Designing a minibinder for a Nocardioides PaaI family thioesterase

The target is a PaaI family thioesterase from Nocardioides, or possibly one domain of it. The site combines its N-terminal helix, the end of a second helix with the loop that follows, and its C-terminal strand.

Target sequence: MTTEVSDELVGWFNALPISELLGLRCVEVRSDGALVEVHVQDCHRNPDGHVSGAVIAGAADVAAGIAVTGATGQDSATGDLSVHFLAPARSGPLRVEVEILRRGRRTCVPQVKVFDGTGRLCAAATGTWMLRDQPIEVG

Starting binder, 67 residues: SKTFTLKNDEGETLSDAWKEAQKKLAKELGLSSVDELDNIFFMYNKKKNVIVAYDKATDEIYRFLIQ

Predicted structure:
Amino acid sequence: MTTEVSDELVGWFNALPISELLGLRCVEVRSDGALVEVHVQDCHRNPDGHVSGAVIAGAADVAAGIAVTGATGQDSATGDLSVHFLAPARSGPLRVEVEILRRGRRTCVPQVKVFDGTGRLCAAATGTWMLRDQPIEVG
Amino acid sequence: SKTFTLKNDEGETLSDAWKEAQKKLAKELGLSSVDELDNIFFMYNKKKNVIVAYDKATDEIYRFLIQ
């Protein structure tokens, strides 16, 4: 994937209202995956100071979406997502690493790993994205 | 880069335009079907009403203007 294409997708992702809400920044998009950071803000934390599971699950979903976009060029919707919370996440930024496990005709299966600022694996997810019969709309 | 024009007939959707773009590009590339476009990354720019196709193997860009 060229720098021009990836920069356009990254810019589009980072400008989404949901990306601002969750503190997301796409660092890299590839044809087989993506790297997204969660820049943790106080509103993302539970009262005990850990990053909310809702924020982690939302970050996993949105980051998987940009990876699916990078792999397919198609608009898509989450069909399902299963998230396993493996350890508390306290330190940011979180690293959300996405790899595309399978690209089918109508579906795409990403795998997501979420690491906290200390490098500890805090969550893992996988799911199925449903591809639409149209390109991703940018601009 | 190369530019094509897609006819925006009555009732045609973005999905219809995208399918037409795939057919035109497969033909331009000498491919036997649109299923062979795996190295092609498509995007739709709404403001310019253009489908952009990027060939990851050759770095070529193709533009499909929707009238």

All structures and outcomes here come from a structural model, so they are plausible predictions that no experiment has checked.

At the start, the binder's second strand pairs with the target's C-terminal strand, and its first helix lies against target Asp133 to Pro135. Each candidate carries one or two swaps in the binder and is compared with the reference, the best design up to that point.

1. Problem: What does p.Phe41Asn do in the binder's second strand? Solution: The candidate outperforms the starting design in silico and becomes the reference. Phenylalanine rests against target Met1, Val5, Gly70 and Gly73. Asparagine hydrogen-bonds to the Gly70 backbone and touches Thr72 and Gly73, while binder Lys56 gains a bond to the target's Ala71 backbone. A smaller side chain may fit this helix end better, with its amide satisfying exposed backbone.

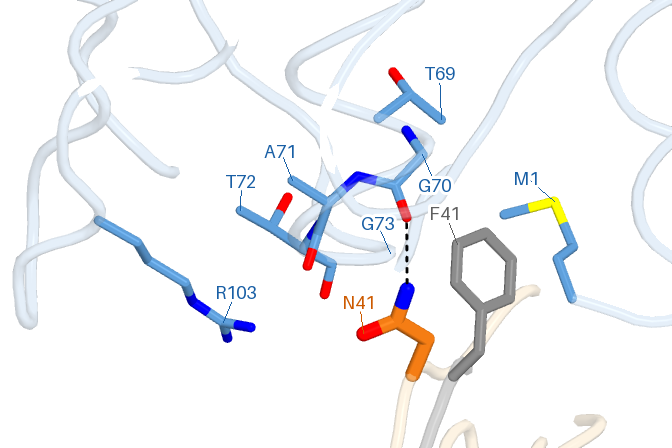
The p.Phe41Asn swap near target Met1 and Thr69 to Gly73, with the old side chain gray, the new one orange and target residues blue. The close-ups each come from a single predicted structure, whose polar contacts are dashed; a bond that most other predictions lack is treated as absent in the text.

2. Problem: How do p.Trp18Leu in the first helix and p.Ala57Tyr in a loop fare together? Solution: By the model, this candidate is far less likely to bind. Binder Trp18 covers target Gln74 and Asp133 to Pro135, whereas Ala57 makes no lasting contact. The candidate cannot be placed reliably. Losing the broad indole ring is a plausible cause, though the swaps are not separated.

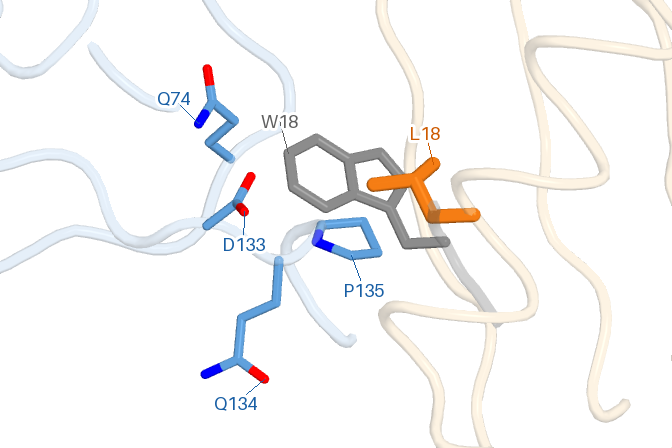
The p.Trp18Leu swap beside target Gln74, Asp133, Gln134 and Pro135.

3. Problem: What follows from p.Leu14His with p.Phe42Asp? Solution: The pair is computed to be strongly unfavorable. Binder Leu14, in the first helix, leans on target Pro135, and Phe42, in the second strand, grazes Gly73, Pro135 and Ile136. No dependable arrangement emerges afterward. Both swaps put polar groups near the proline ring, which probably prefers nonpolar neighbors.

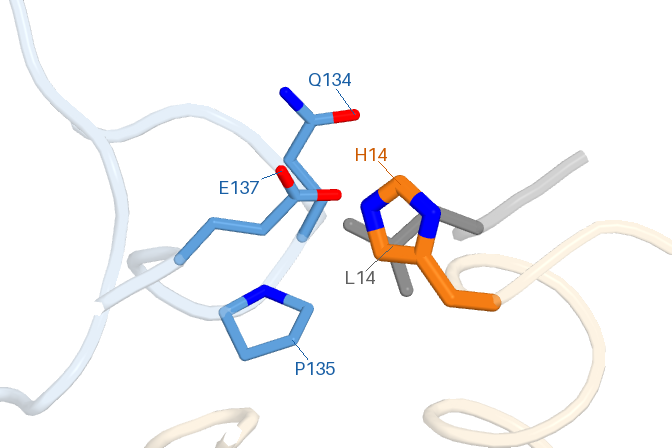
The p.Leu14His swap beside target Gln134, Pro135 and Glu137.

4. Problem: What happens with glutamine in the second strand and the next loop, through p.Met43Gln and p.Lys46Gln? Solution: The candidate underperforms in silico. Methionine touches target Val5 and Val138, but its replacement keeps only Val138. Binder position 46 retains its backbone bond to Val138 and loses its salt bridge with target Glu137. Either lost contact could account for the drop.

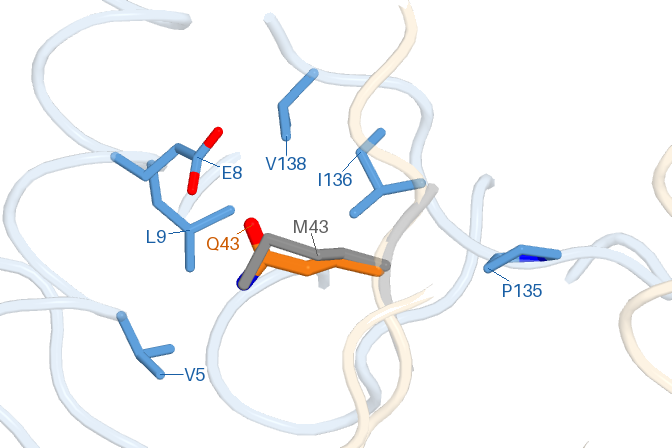
The p.Met43Gln swap among target Val5, Glu8, Leu9, Ile136 and Val138.

5. Problem: How does the binder respond to p.Gln22Lys in the first helix and p.Tyr54Ala in the third strand? Solution: The model rates it less likely to bind. The new lysine only brushes target Asp133, where glutamine had no regular partner. Tyrosine lies against target Met1, Thr2 and Val5 and hydrogen-bonds to the backbone there; alanine scarcely reaches them. The missing ring is the likelier cause.

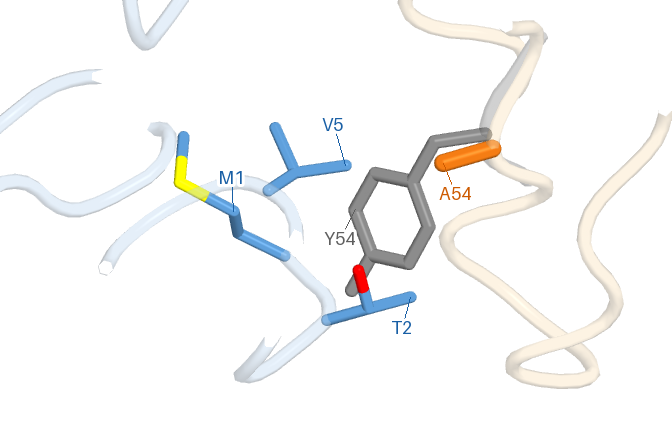
The p.Tyr54Ala swap beside target Met1, Thr2 and Val5.

6. Problem: What does p.Phe42His do alone? Solution: It underperforms by a wide margin in silico. Phenylalanine has only light contact with target Gly73, Pro135 and Ile136, yet with histidine the model finds no trustworthy complex. Such faint contacts hardly explain this; a smaller, more polar ring may weaken the binder's own core or its support for this strand.

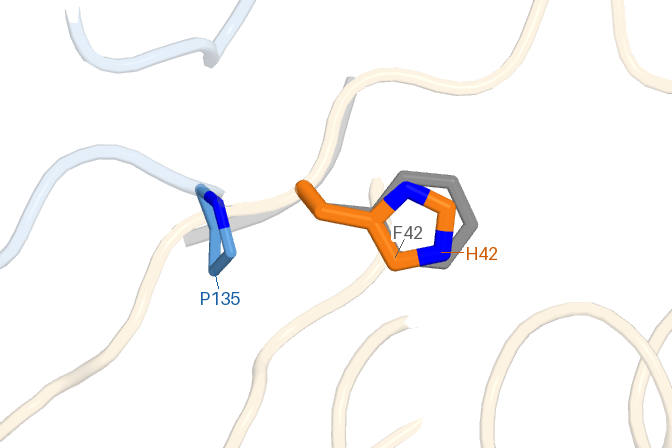
The p.Phe42His swap beside target Pro135.

7. Problem: What comes of p.Asn41Leu with p.Ile61Lys in the fourth strand? Solution: This candidate is more likely to bind, by the model, and both swaps enter the reference. Leucine gives up the bond to target Gly70 but reaches the nonpolar Val5 and Leu9 while keeping Gly73. Lysine forms a salt bridge with target Glu4, which isoleucine only skims, as binder Arg63 loses its own bridge to Glu4. Either swap, or both, may supply the gain.

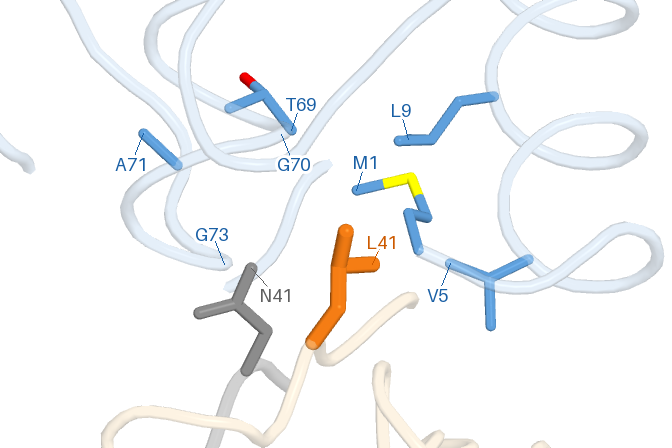
The p.Asn41Leu swap among target Val5, Leu9, Gly70 and Gly73.

8. Problem: How do p.Asn45Ile in the second strand and p.Lys61Arg compare with the reference? Solution: Together they are computed to be highly unfavorable. Isoleucine, like asparagine, makes only glancing contact with target Val138. Arginine keeps the positive charge but loses the salt bridge to target Glu4, and binder Lys56 lets go of target Met1 and Thr2. A looser hold on the N-terminus may matter, though neither swap is isolated.

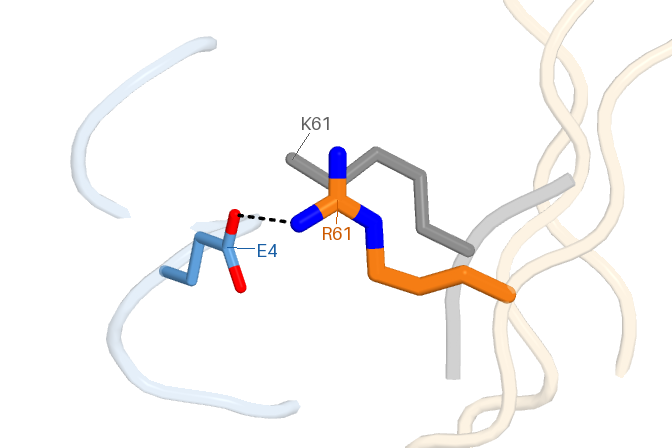
The p.Lys61Arg swap beside target Glu4.

9. Problem: What is the effect of p.Lys56Arg in the binder's loop? Solution: The candidate is less likely to bind, by the model. Both side chains touch target Met1, hydrogen-bond to the backbone of Gly70 and Ala71, and sit near the similarly charged Arg103. With arginine, the backbone bond to target Thr2 disappears. Lysine's compact tip may suit this helix end better than a broad guanidinium group.

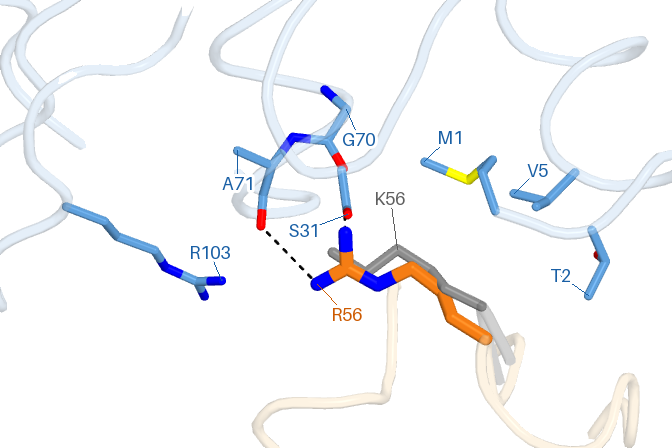
The p.Lys56Arg swap among target Met1, Thr2, Gly70, Ala71 and Arg103.

10. Problem: What if p.Lys56Met and p.Lys61Gln make both positions neutral? Solution: The candidate falls far short of the reference in silico. Methionine keeps the contacts with target Met1 and Thr2 and avoids repulsion from Arg103, but its side chain cannot donate hydrogen bonds to Gly70 and Ala71. Glutamine loses the bridge to target Glu4. Together these polar contacts seem to outweigh the relief from repulsion.

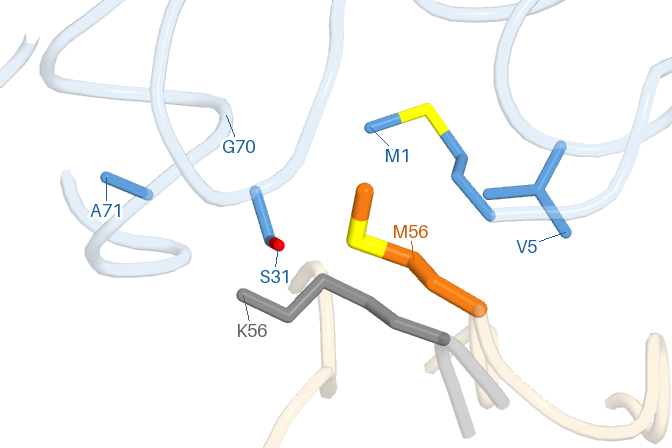
The p.Lys56Met swap near target Met1, Val5, Gly70 and Ala71.

11. Problem: How does p.Phe42Trp change the second strand's fit? Solution: The swap is computed to be favorable and is carried forward. Where phenylalanine makes only light contact, tryptophan rests on target Pro135, and its backbone hydrogen-bonds to that of Gly73 and Ile136. The larger ring probably seats the strand more closely. Alongside the histidine and aspartate candidates, this suggests a preference for a large, mostly nonpolar aromatic.

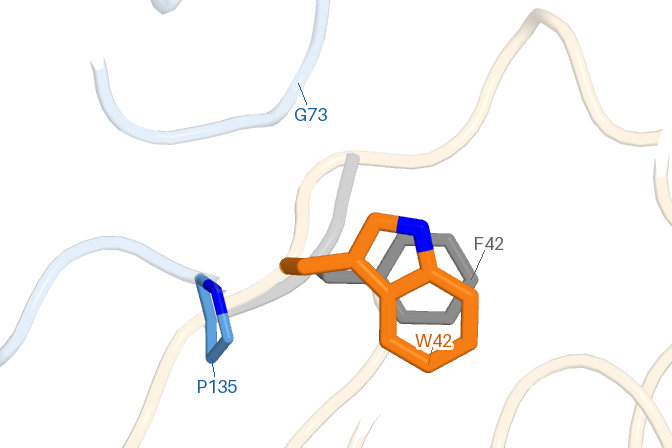
The p.Phe42Trp swap beside target Gly73 and Pro135.

12. Problem: What does p.Asp59Val do in the loop after the third strand? Solution: The model makes binding much less likely. Aspartate lies against target Glu4, and with valine the binder has no reliable placement. That contact does not explain the result, since the swap removes an acid beside an acid. The loop may need a polar residue to hold its shape.

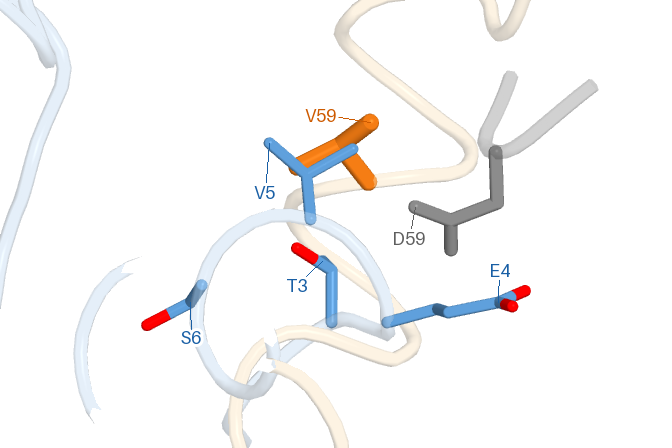
The p.Asp59Val swap, overlaid on the reference's pose, near target Thr3 to Ser6.

13. Problem: How does p.Leu14Gln fare alongside p.Lys56Arg? Solution: The candidate underperforms badly in silico. Leucine sits against target Gln134, Pro135 and Glu137, which glutamine merely grazes. Arginine reaches target Met1 and Ser31 but loses Val5 and the bond to Ala71, and binder Trp42 loses its backbone bonds. Arginine alone is unfavorable in an earlier reference, so both swaps may contribute.

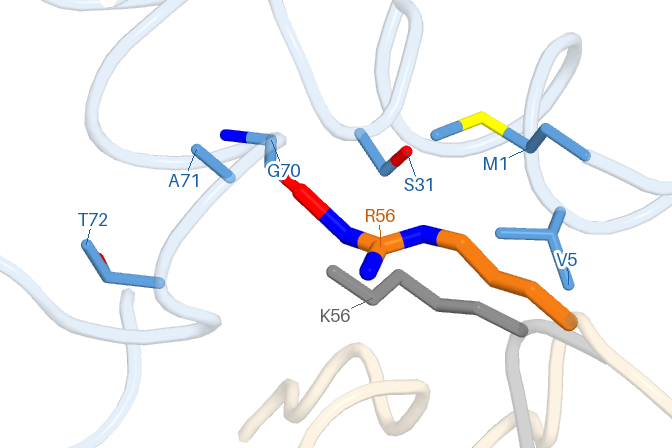
The p.Lys56Arg swap near target Met1, Ser31, Gly70 and Ala71.

14. Problem: What results from p.Tyr54Lys in the third strand? Solution: Binding becomes far less likely, by the model. Tyrosine lies against target Val5 and Glu8. Lysine only brushes Ser6 and Glu8, forming no salt bridge, and binder Trp42 again loses its backbone bonds. This helix face appears to favor a broad ring over a flexible, charged chain.

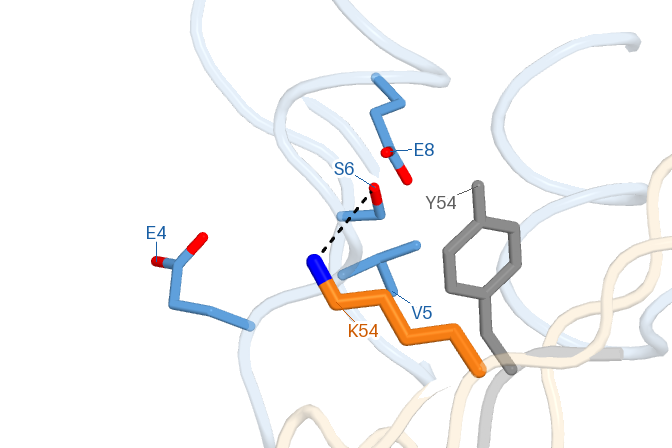
The p.Tyr54Lys swap beside target Glu4, Val5, Ser6 and Glu8.

15. Problem: What do p.Ile40Phe in the second strand and p.Asp59Glu change? Solution: The pair is computed to be about neutral, and the reference stands. Phenylalanine, like isoleucine, only skims target Thr72 and Gly73. Glutamate gains a hydrogen bond to the backbone of target Glu4 but lies close to its negative charge, effects that may cancel.

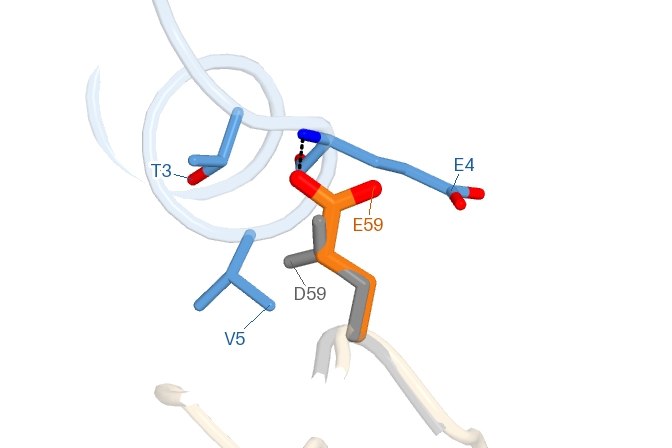
The p.Asp59Glu swap beside target Thr3, Glu4 and Val5.

16. Problem: How does p.Leu41Phe combine with p.Tyr54Gln? Solution: The combination is computed to be very unfavorable. Phenylalanine adds target Met1 and Gly70 to leucine's contacts, while glutamine has little hold on Val5 and none on Glu8. Binder Trp42 loses its backbone bonds and its contact with target Pro135. Crowding by phenylalanine or the missing tyrosine could each unseat the strand.

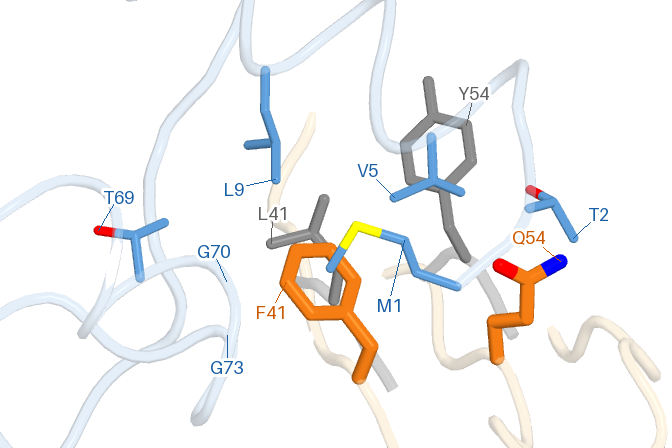
The p.Leu41Phe and p.Tyr54Gln swaps near target Met1, Val5, Leu9, Gly70 and Gly73.

17. Problem: What happens when p.Asn45His accompanies p.Ala57Tyr? Solution: The candidate outperforms in silico and becomes the reference. Histidine settles against target Val138, which asparagine hardly reaches. Tyrosine, unlike alanine, touches target Met1 and hydrogen-bonds to Ser31, and binder Lys47 gains a backbone bond to target Gly139. Both rings extend the interface, so neither earns sole credit. Tyrosine's acceptance here also points toward p.Trp18Leu as the trouble in candidate 2.

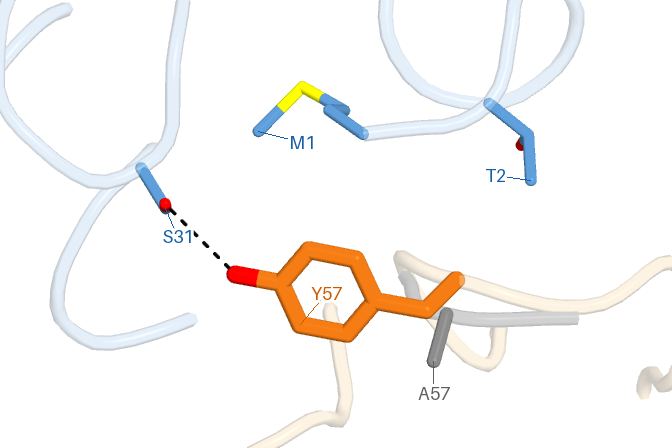
The p.Ala57Tyr swap beside target Met1, Thr2 and Ser31.

18. Problem: What does p.Met43Trp do in the second strand? Solution: By the model, the candidate is much less likely to bind. Tryptophan keeps methionine's contacts with target Glu8 and Ile136, adds Val5 and Val138, and hydrogen-bonds to Glu8. However, binder Leu41 loses target Val5 and Gly73, and binder Trp42 loses its bond to Gly73. The bulky ring probably pries the neighboring strand residues away.

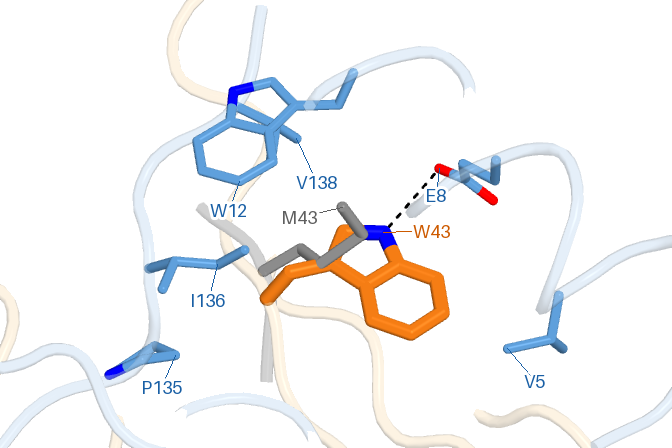
The p.Met43Trp swap among target Val5, Glu8, Trp12, Ile136 and Val138.

19. Problem: How does p.Leu14Arg fare in the first helix? Solution: It underperforms in silico. Leucine rests on target Gln134 and Pro135, whereas arginine finds no lasting partner, even with Glu137 nearby. Consistent with the histidine and glutamine candidates, the position seems to favor a nonpolar side chain against the proline.

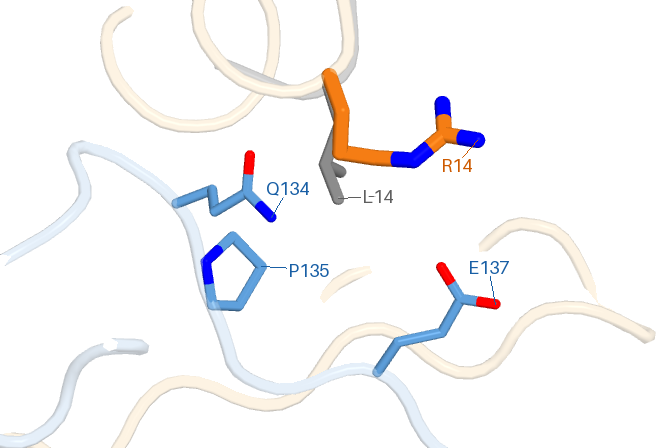
The p.Leu14Arg swap beside target Gln134, Pro135 and Glu137.

The best design overall is candidate 17, carrying p.Phe41Leu, p.Phe42Trp, p.Asn45His, p.Ala57Tyr and p.Ile61Lys. It far outperforms the start in silico, and the model places its interface with confidence.

Final binder: SKTFTLKNDEGETLSDAWKEAQKKLAKELGLSSVDELDNILWMYHKKKNVIVAYDKYTDEKYRFLIQ

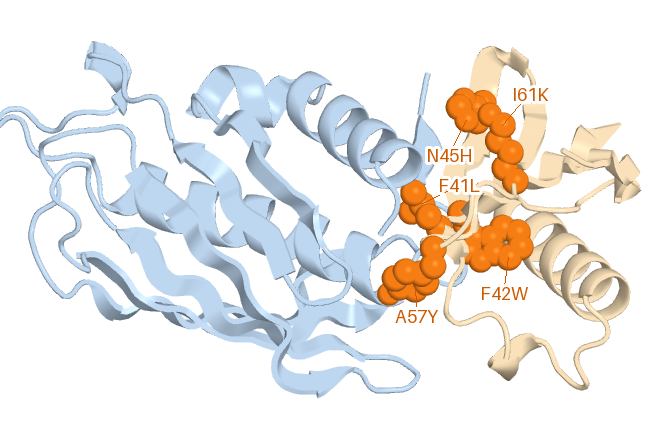
The whole final complex, with the target pale blue, the binder pale orange and side chains that differ from the start as orange spheres.

The predictions favor a binder whose second strand sits closely against the target's C-terminal strand, with backbone bonds from binder positions 42, 44, 46 and 47. Around target Pro135, they favor nonpolar and aromatic surfaces from binder Leu14, Trp18, Trp42 and Tyr44. Against the target's N-terminal helix, they favor medium-sized hydrophobic side chains at binder positions 41 and 43 and a tyrosine ring at 54.

For polar contacts, the model prefers binder Lys56 at the backbone of target Gly70 and Ala71, and an acidic residue at binder position 59. Binder Lys61 facing target Glu4, His45 on target Val138 and Tyr57 by target Met1 and Ser31 also belong to favored designs, though each is tested only with another swap.

The predictions discourage polar replacements at binder positions 14 and 42, losing the ring at 54, arginine at 56, valine at 59 and tryptophan at 43. Extra contacts appear to help only when the paired strand stays seated.